# Substitutions in an antibody Fv against mouse interleukin-15

Target, mouse interleukin-15 (IL-15): NWIDVRYDLEKIESLIQSIHIDTTLYTDSDFHPSCKVTAMNCFLLELQVILHEYSNMTLNETVRNVLYLANSTLSSNKNVAESGCKECEELEEKTFTEFLQSFIRIVQMFINTS

Starting Fv, numbered sequentially along each chain: VH: QVQLVQSGAEVKKPGSSVKVSCKASGYTFILRYKHWVRQAPGQGLEWIGVIDPKDGDAAYNQKFKGRATITADKSTSTAYMELSSLRSEDTAVYYCAREGKNFFGYEGVLRVWGQGTLVTVSS VL: QIQLTQSPSSLSASVGDRVTITCSASSSVDDIYWYQQKPGKAPKAWIYKDSARVSGVPSRFSGSGSGTDYTLTISSLQPEDFATYYCQQYQNGPYTFGGGTKVEIK

Co-folded model of the target and the binder:
């Protein structure tokens, strides 16, 4: 569920206090509710970059768990098509810290509307 | 800006092979599937196949299985399509196109296209 | 494998006309995708998942349909809309394209 996803994202925020992450990621910091599934898809795709670029075991385990939980929770939304939404690569690149903050906000929106 | 830049036009004899390249930029190469589609002069679009550049897994239109080979080189962000045993009916513009790897599976739409590579097969 | 039949293969229309293009599948599909192609250019993704417009596609374009029968409609044709339109599916077999519909100025 989205509460478990938020918990794991907050865990990642804590972990990166001691792990230097210099990767920037495409981040939808101003997502519109009519594009919420598109925005979530972008956050999940971008988070996978961390698995490609870093080898820290605890970080990667937590990231994999976020991806697993999000897949399980989104099953009812996976075929939703939204018109006129930005492509992931049209978004602004942000620091990983900023990316996580925006990601937590969209997860909270999914919690509040479910 | 996402771009797919293909290699230049080729003229080939029947029975030979052609290898077309497609260099990607503006995104993380391994996150998106790469497709190959061709278009014979004055004709419609024909799908050849797809590759997941992350692990090199490829799938093909049955029509081209055994003749087409699709590969990817992560270090150069480049996909390749090789077509062997060429015949005159293989004369076409060959396109590479990017699909988004939807978090839930294939997206189904080819969102970014290369400029195309004309391959002419004549004696 | 699923065959897509587009109709008409070509049509002539005036600026301001309402234009309807059909795509018929040989068996039921869940999703149809539409592309616009201008001469000498690569196709552009236009409509995905039957009715969702790609970013930047004008609202005069709409898609609809289900099962085997799908349409693309241009509510008021503009000069930049003269092109060939293709439908596409991938769900049950190889990706397949329709034969295309060329929209020409009258």
């Amino acid at each position: 569920n989205w509460i478990d996803v938020r918990y794991d994202l907050e865990k990642i925020e804590s972990l990166i206090q001691s792990i230097h992450i210099d990767t920037t990621l495409y981040t939808d910091s101003d997502f519109h509710p009519s594009c919420k599934v598109t925005a979530m898809n972008c956050f999940l795709l971008e988070l996978q970059v961390i698995l490609h670029e870093y080898s820290n075991m605890t970080l990667n385990e937590t990231v994999r768990n976020v991806l697993y939980l999000a897949n399980s929770t989104l099953s009812s939304n996976k075929n939703v098509a939204e018109s006129g939404c930005k492509e992931c690569e049209e978004l602004e690149e942000k620091t990983f810290t900023e990316f996580l903050q925006s990601f937590i906000r969209i997860v909270q929106m999914f919690i509040n509307t479910s | 800006q996402v771009q797919l830049v293909q290699s230049g036009a080729e003229v080939k004899k029947p029975g030979s092979s052609v290898k077309v390249s497609c260099k990607a930029s503006g995104y993380t190469f391994i996150l998106r599937y790469k497709h190959w589609v061709r278009q014979a002069p004055g004709q419609g679009l024909e799908w050849i196949g797809v590759i997941d550049p992350k692990d090199g897994d490829a799938a093909y239109n049955q029509k081209f299985k055994g003749r087409a080979t699709i590969t990817a080189d992560k270090s150069t962000s480049t996909a390749y399509m090789e077509l062997s045993s060429l015949r005159s009916e293989d004369t076409a513009v060959y396109y590479c196109a990017r699909e988004g790897k939807n978090f839930f599976g294939y997206e189904g739409v080819l969102r970014v296209w290369g400029q195309g590579t004309l391959v002419t097969v004549s004696s | 494998q699923i065959q897509l039949t587009q109709s008409p293969s070509s049509l002539s229309a005036s600026v301001g006309d309402r234009v309807t293009i059909t795509c018929s599948a040989s068996s039921s599909v869940d999703d149809i995708y539409w592309y616009q192609q201008k001469p000498g250019k690569a196709p552009k993704a236009w409509i995905y998942k039957d009715s969702a417009r790609v970013s930047g596609v004008p609202s005069r374009f709409s898609g609809s349909g289900s099962g085997t029968d799908y349409t693309l409609t241009i509510s008021s044709l503009q000069p930049e809309d003269f092109a060939t339109y293709y439908c596409q599916q991938y769900q049950n077999g190889p990706y397949t394209f329709g034969g295309g519909t060329k929209v020409e100025i009258k």

All structures and binding outcomes here come from prediction rather than experiment.

## Heavy-chain R32Y and E99S

The starting Fv is the first template, the design against which variants are compared. Its heavy-chain R32, in CDR-H1, forms a salt bridge with target E89, while heavy-chain E99, in CDR-H3, has no stable contact. Together, R32Y and E99S are computed to be strongly unfavorable. The variant cannot be placed reliably on IL-15, perhaps partly because tyrosine cannot supply the charge pair.

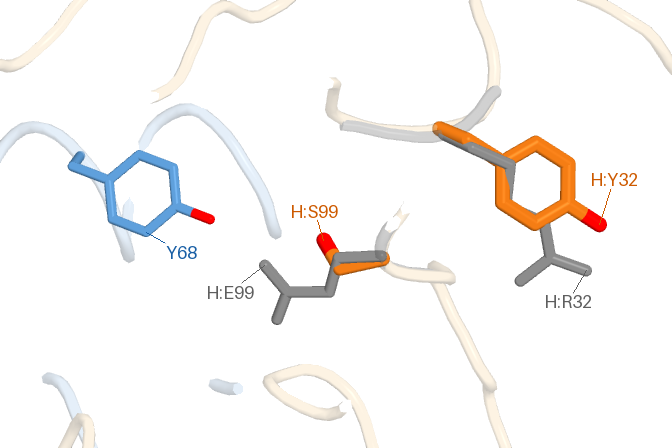
Heavy-chain R32Y and E99S with target Y68, the old binder overlaid on the new pose (old side chains gray, new orange, target blue). The close-ups each come from a single predicted structure, whose polar contacts are dashed; the text counts only contacts that most of the models share.

## Light-chain R53L

In CDR-L2, R53 hydrogen-bonds through its backbone to target S83 and G84. Leucine leaves predicted binding about the same, so the template stays. Both bonds persist, presumably because neither needs the arginine side chain.

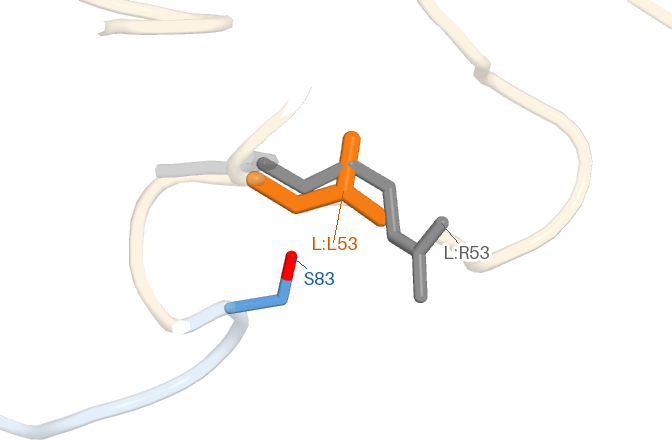
Light-chain R53L beside target S83.

## Heavy-chain K101N and light-chain R53L

Here R53L accompanies a substitution at CDR-H3 K101, which only grazes target L45. This variant is expected to be a stronger binder and becomes the template. N101 lightly touches target N41 and L45, and L53 keeps its backbone bonds. Since R53L alone is neutral, the shorter, uncharged asparagine probably supplies the gain.

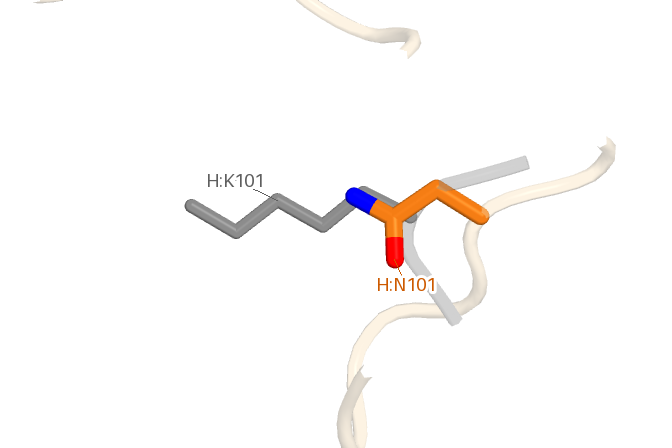
Heavy-chain K101N, with no target residue near enough to draw.

## Heavy-chain V109T

V109, in CDR-H3, makes no lasting contact with IL-15. The similarly shaped but polar threonine is computed to be neutral and is not kept. It also stays off the target, although neighboring loop contacts shift.

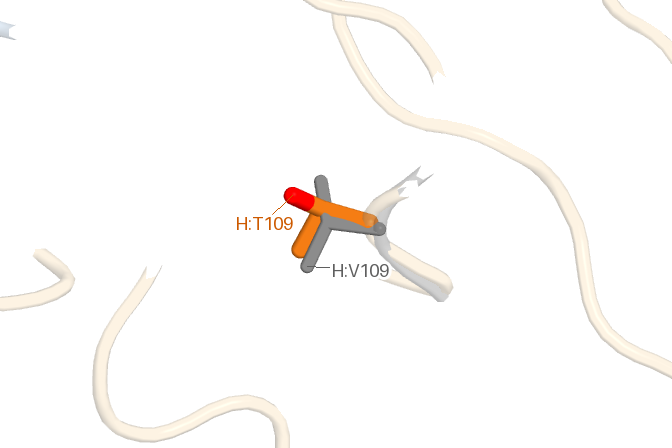
Heavy-chain V109T in close-up.

## Heavy-chain N101Y and R111N, light-chain L53Y

N101 brushes target N41 and L45, CDR-H3 R111 forms a salt bridge with target E87, and L53 bonds to target S83 and G84. Replacing all three is expected to give a much weaker binder. No reliable complex emerges. Losing the charge pair could contribute, but the effects cannot be separated.

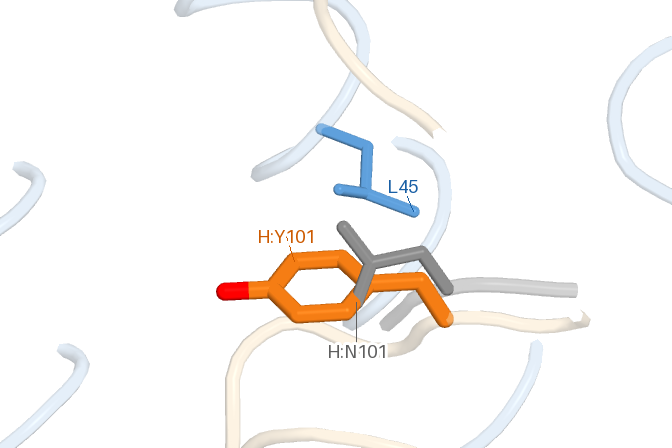
Heavy-chain N101Y beside target L45.

## Light-chain L53R

This substitution restores arginine where leucine's backbone bonds to target S83 and G84. Predicted binding is essentially unchanged, and the template retains leucine. R53 keeps both bonds and rests against target S83. The reversal supports crediting the earlier gain to heavy-chain K101N.

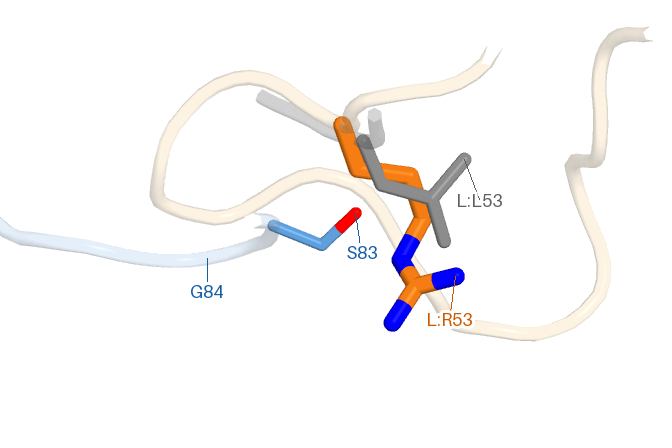
Light-chain L53R with target S83 and G84.

## Heavy-chain K34M and V109T, light-chain Q91D

K34 in CDR-H1, V109 in CDR-H3 and Q91 in CDR-L3 all lack stable target contacts. The combination is computed to be favorable, and all three substitutions enter the template. The new residues also stay off IL-15, so direct contacts do not explain the gain. Better support for the loops is one possibility.

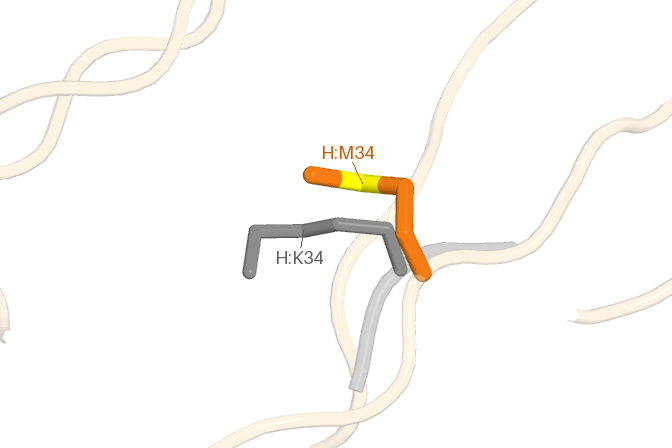
Heavy-chain K34M in close-up.

## Heavy-chain R32Y, N101Y and T109N

In this template, N101 packs against target L45 and C88 and hydrogen-bonds to target E89 and, through its backbone, N41. R32 pairs with target E89, while T109 has no steady partner. The variant is computed to be highly unfavorable. Both tyrosines touch target L45, and Y32 hydrogen-bonds to E89. That glutamate nevertheless loses a salt bridge and its bond from position 101, a plausible cost.

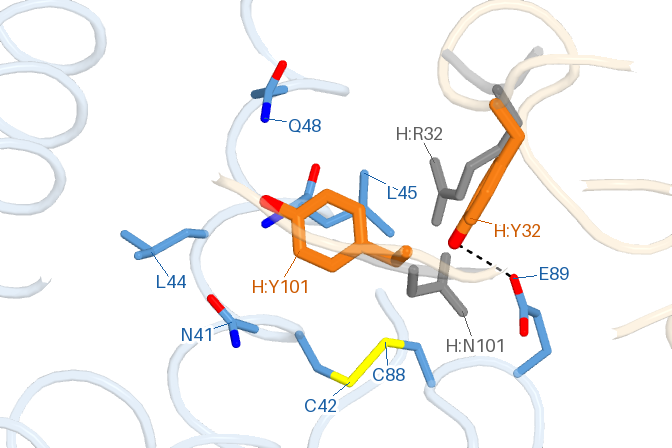
Heavy-chain N101Y and R32Y among target residues including N41, L45 and E89.

## Heavy-chain N101E and light-chain L53N

N101 bonds to target N41 and E89, and L53 to target S83 and G84. With both replaced, the Fv is expected to be a weaker binder. N53 preserves the backbone bonds. E101 still touches target C88 but loses its hydrogen bonds and lies near target E87, suggesting repulsion between negative charges.

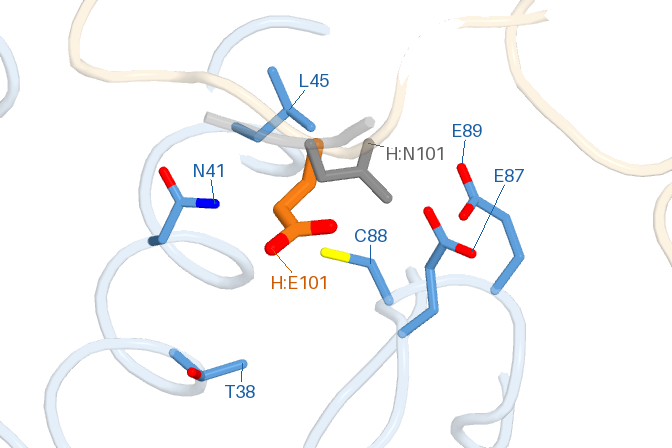
Heavy-chain N101E near target N41, E87, C88 and E89.

## Heavy-chain N101Y, F104Y and T109N

F104, in CDR-H3, lies against target N71, L74, S75 and K78. N101 bonds to target N41 and E89, and T109 lacks a partner. These substitutions are computed to be unfavorable. Y101 contacts target N41 and L45, while Y104 bonds to the backbone of target N77 and K78. Heavy-chain F103 leaves target L44, L67 and N71, so the new polar contacts may not repay the lost hydrophobic packing.

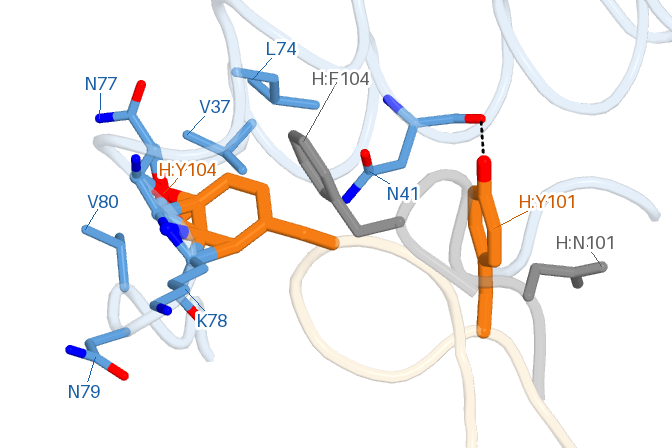
Heavy-chain F104Y and N101Y near target N41, N77 and K78, with the old binder overlaid on the new pose.

## Heavy-chain N102E and G105P, light-chain Y90D

In CDR-H3, N102 skims target N41 and L45. Neither G105 nor CDR-L3 Y90 holds a contact. The result is expected to be a far weaker binder. Of the new residues, only P105 even grazes IL-15, and heavy-chain N101 loses its bond to target N41. Proline may distort the loop, or the added acids may suit this glutamate-rich site poorly.

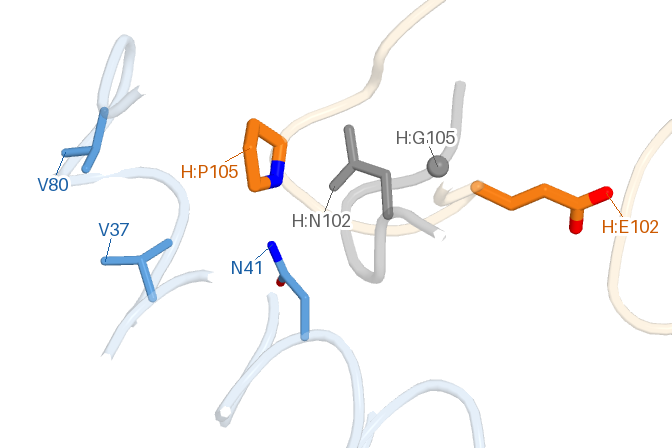
Heavy-chain G105P and N102E near target V37, N41 and V80, with the old binder superimposed.

## Heavy-chain R98H and F104W, light-chain S55K

CDR-H3 R98 forms a salt bridge with target E89, F104 covers the patch around target L74, and CDR-L2 S55 brushes target G84 to K86 and E90. This set is computed to be strongly unfavorable. K55 gains a salt bridge to target E90, but H98 loses contact and W104 retains only target L74 and S75. These losses apparently outweigh the new charge pair.

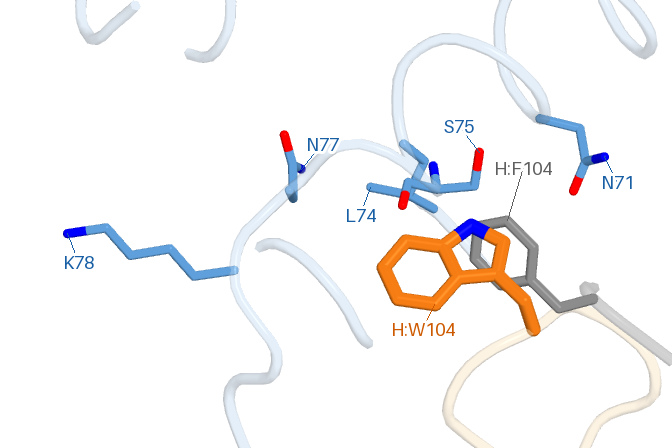
Heavy-chain F104W near target N71, L74, S75 and K78.

## Heavy-chain N102S and F104Q

N102 has only glancing contacts, whereas F104 sits against target N71, L74, S75 and K78. The variant is expected to be a much weaker binder. S102 grazes target K78, and Q104 moves to target T38 and N41. A polar amide probably cannot replace the ring's packing, though N102S may also contribute.

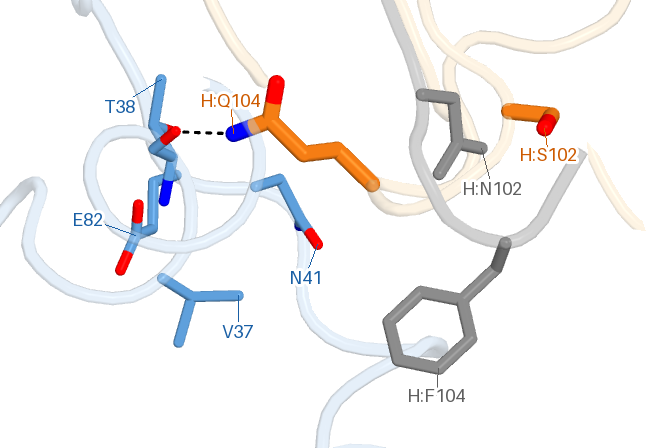
Heavy-chain F104Q and N102S near target V37, T38, N41 and E82, with the old binder superimposed.

## Heavy-chain E107S

E107, in CDR-H3, has no persistent target contact. Serine is computed to be favorable and joins the template. It has no steady contact either, so the cause is uncertain. Removing a negative charge may ease long-range repulsion from the target's glutamates.

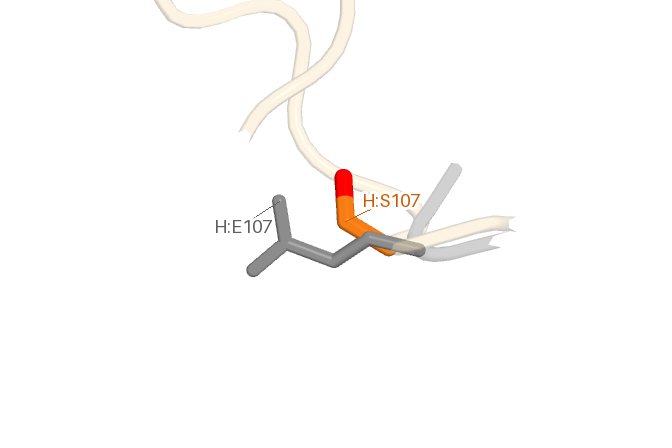
Heavy-chain E107S in close-up.

## Heavy-chain D52S and F104Y

D52, in CDR-H2, stays off the target, while F104 packs around target L74. Changing both is computed to be very unfavorable, and no dependable binding arrangement emerges. Both variants containing F104Y fare poorly, hinting that its hydroxyl is unwelcome, but neither isolates it.

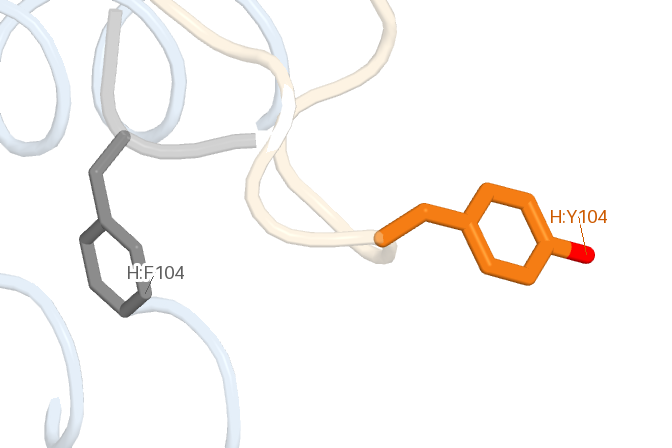
Heavy-chain F104Y, with the old binder overlaid on the new pose.

## Light-chain D50T

D50, in CDR-L2, has no stable partner on IL-15. The threonine variant is expected to be a weaker binder. T50 has no partner either, but light-chain A52 loses target S83 and heavy-chain F104 loses target N71. The aspartate may help position these loops.

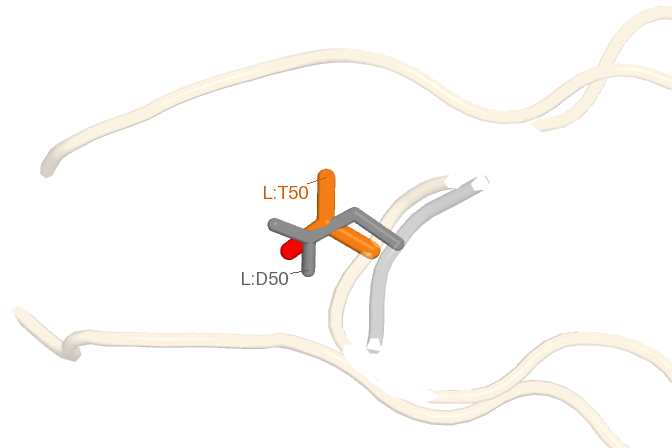
Light-chain D50T in close-up.

## Heavy-chain I30Y

I30, in CDR-H1, rests against target H52. Tyrosine is computed to be strongly unfavorable. It keeps that contact and adds a hydrogen bond to target E53, yet heavy-chain N101 loses its bonds to target E87 and E89. The larger ring may push the Fv out of register.

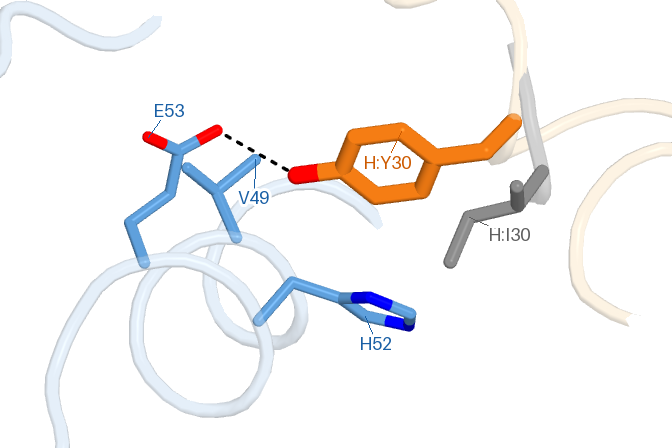
Heavy-chain I30Y with target V49, H52 and E53.

## Heavy-chain R32Y, N101Y and S107P

R32 and N101 both engage target L45 and E89, with N101 also reaching N41, E87 and C88. S107 has no steady contact. This Fv is expected to be a far weaker binder. Y32 keeps only target L45, Y101 makes glancing contacts, and P107 stays clear. Disruption of the polar network around target E89 is a likely cause.

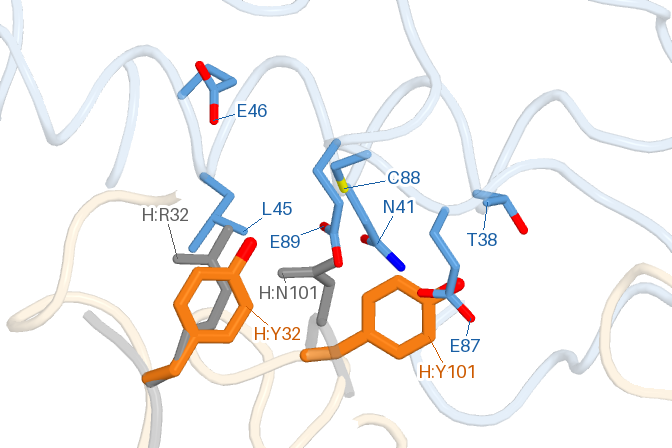
Heavy-chain N101Y and R32Y near target N41, L45, E87 and E89.

## The final template

The best design is expected to be a much stronger binder than the start, and its interface is modelled with confidence. It carries heavy-chain K34M, K101N, E107S and V109T, and light-chain R53L and Q91D.

Final Fv: VH: QVQLVQSGAEVKKPGSSVKVSCKASGYTFILRYMHWVRQAPGQGLEWIGVIDPKDGDAAYNQKFKGRATITADKSTSTAYMELSSLRSEDTAVYYCAREGNNFFGYSGTLRVWGQGTLVTVSS VL: QIQLTQSPSSLSASVGDRVTITCSASSSVDDIYWYQQKPGKAPKAWIYKDSALVSGVPSRFSGSGSGTDYTLTISSLQPEDFATYYCQQYDNGPYTFGGGTKVEIK

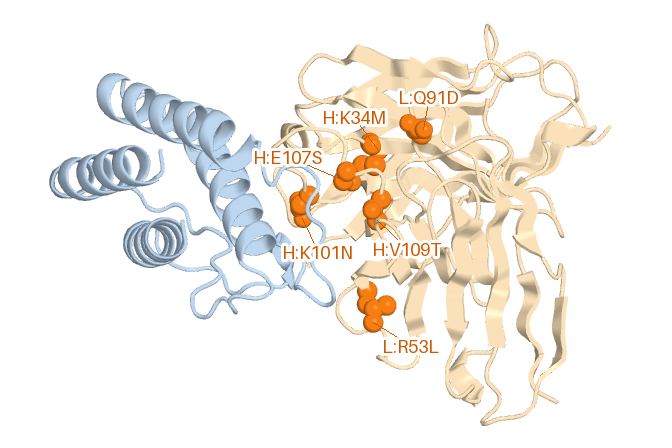
The final complex, with IL-15 pale blue, the Fv pale orange and side chains that differ from the start as orange spheres.

## What IL-15 wants from a binder

The predictions favor arginines at heavy-chain 32, 98 and 111, facing target E89 and E87. At heavy-chain 101 they favor asparagine, a compact, neutral hydrogen-bond donor to those same glutamates. Phenylalanines at heavy-chain 103 and 104 cover the helical surface around target L44, L45, L67 and L74, and isoleucine at heavy-chain 30 suits target H52. Light-chain Y48, K49 and A52 meet the target loop around A81, while light-chain 53 works through its backbone and accepts leucine or arginine. Away from direct contact, the predictions favor heavy-chain S107 and light-chain D50.

They disfavor tyrosine at heavy-chain 30 and lysine at 101. On evidence from combined substitutions only, they also disfavor removing the three arginines, placing tyrosine or glutamate at heavy-chain 101, or replacing heavy-chain F104, even when the variant gains a hydrogen bond or salt bridge.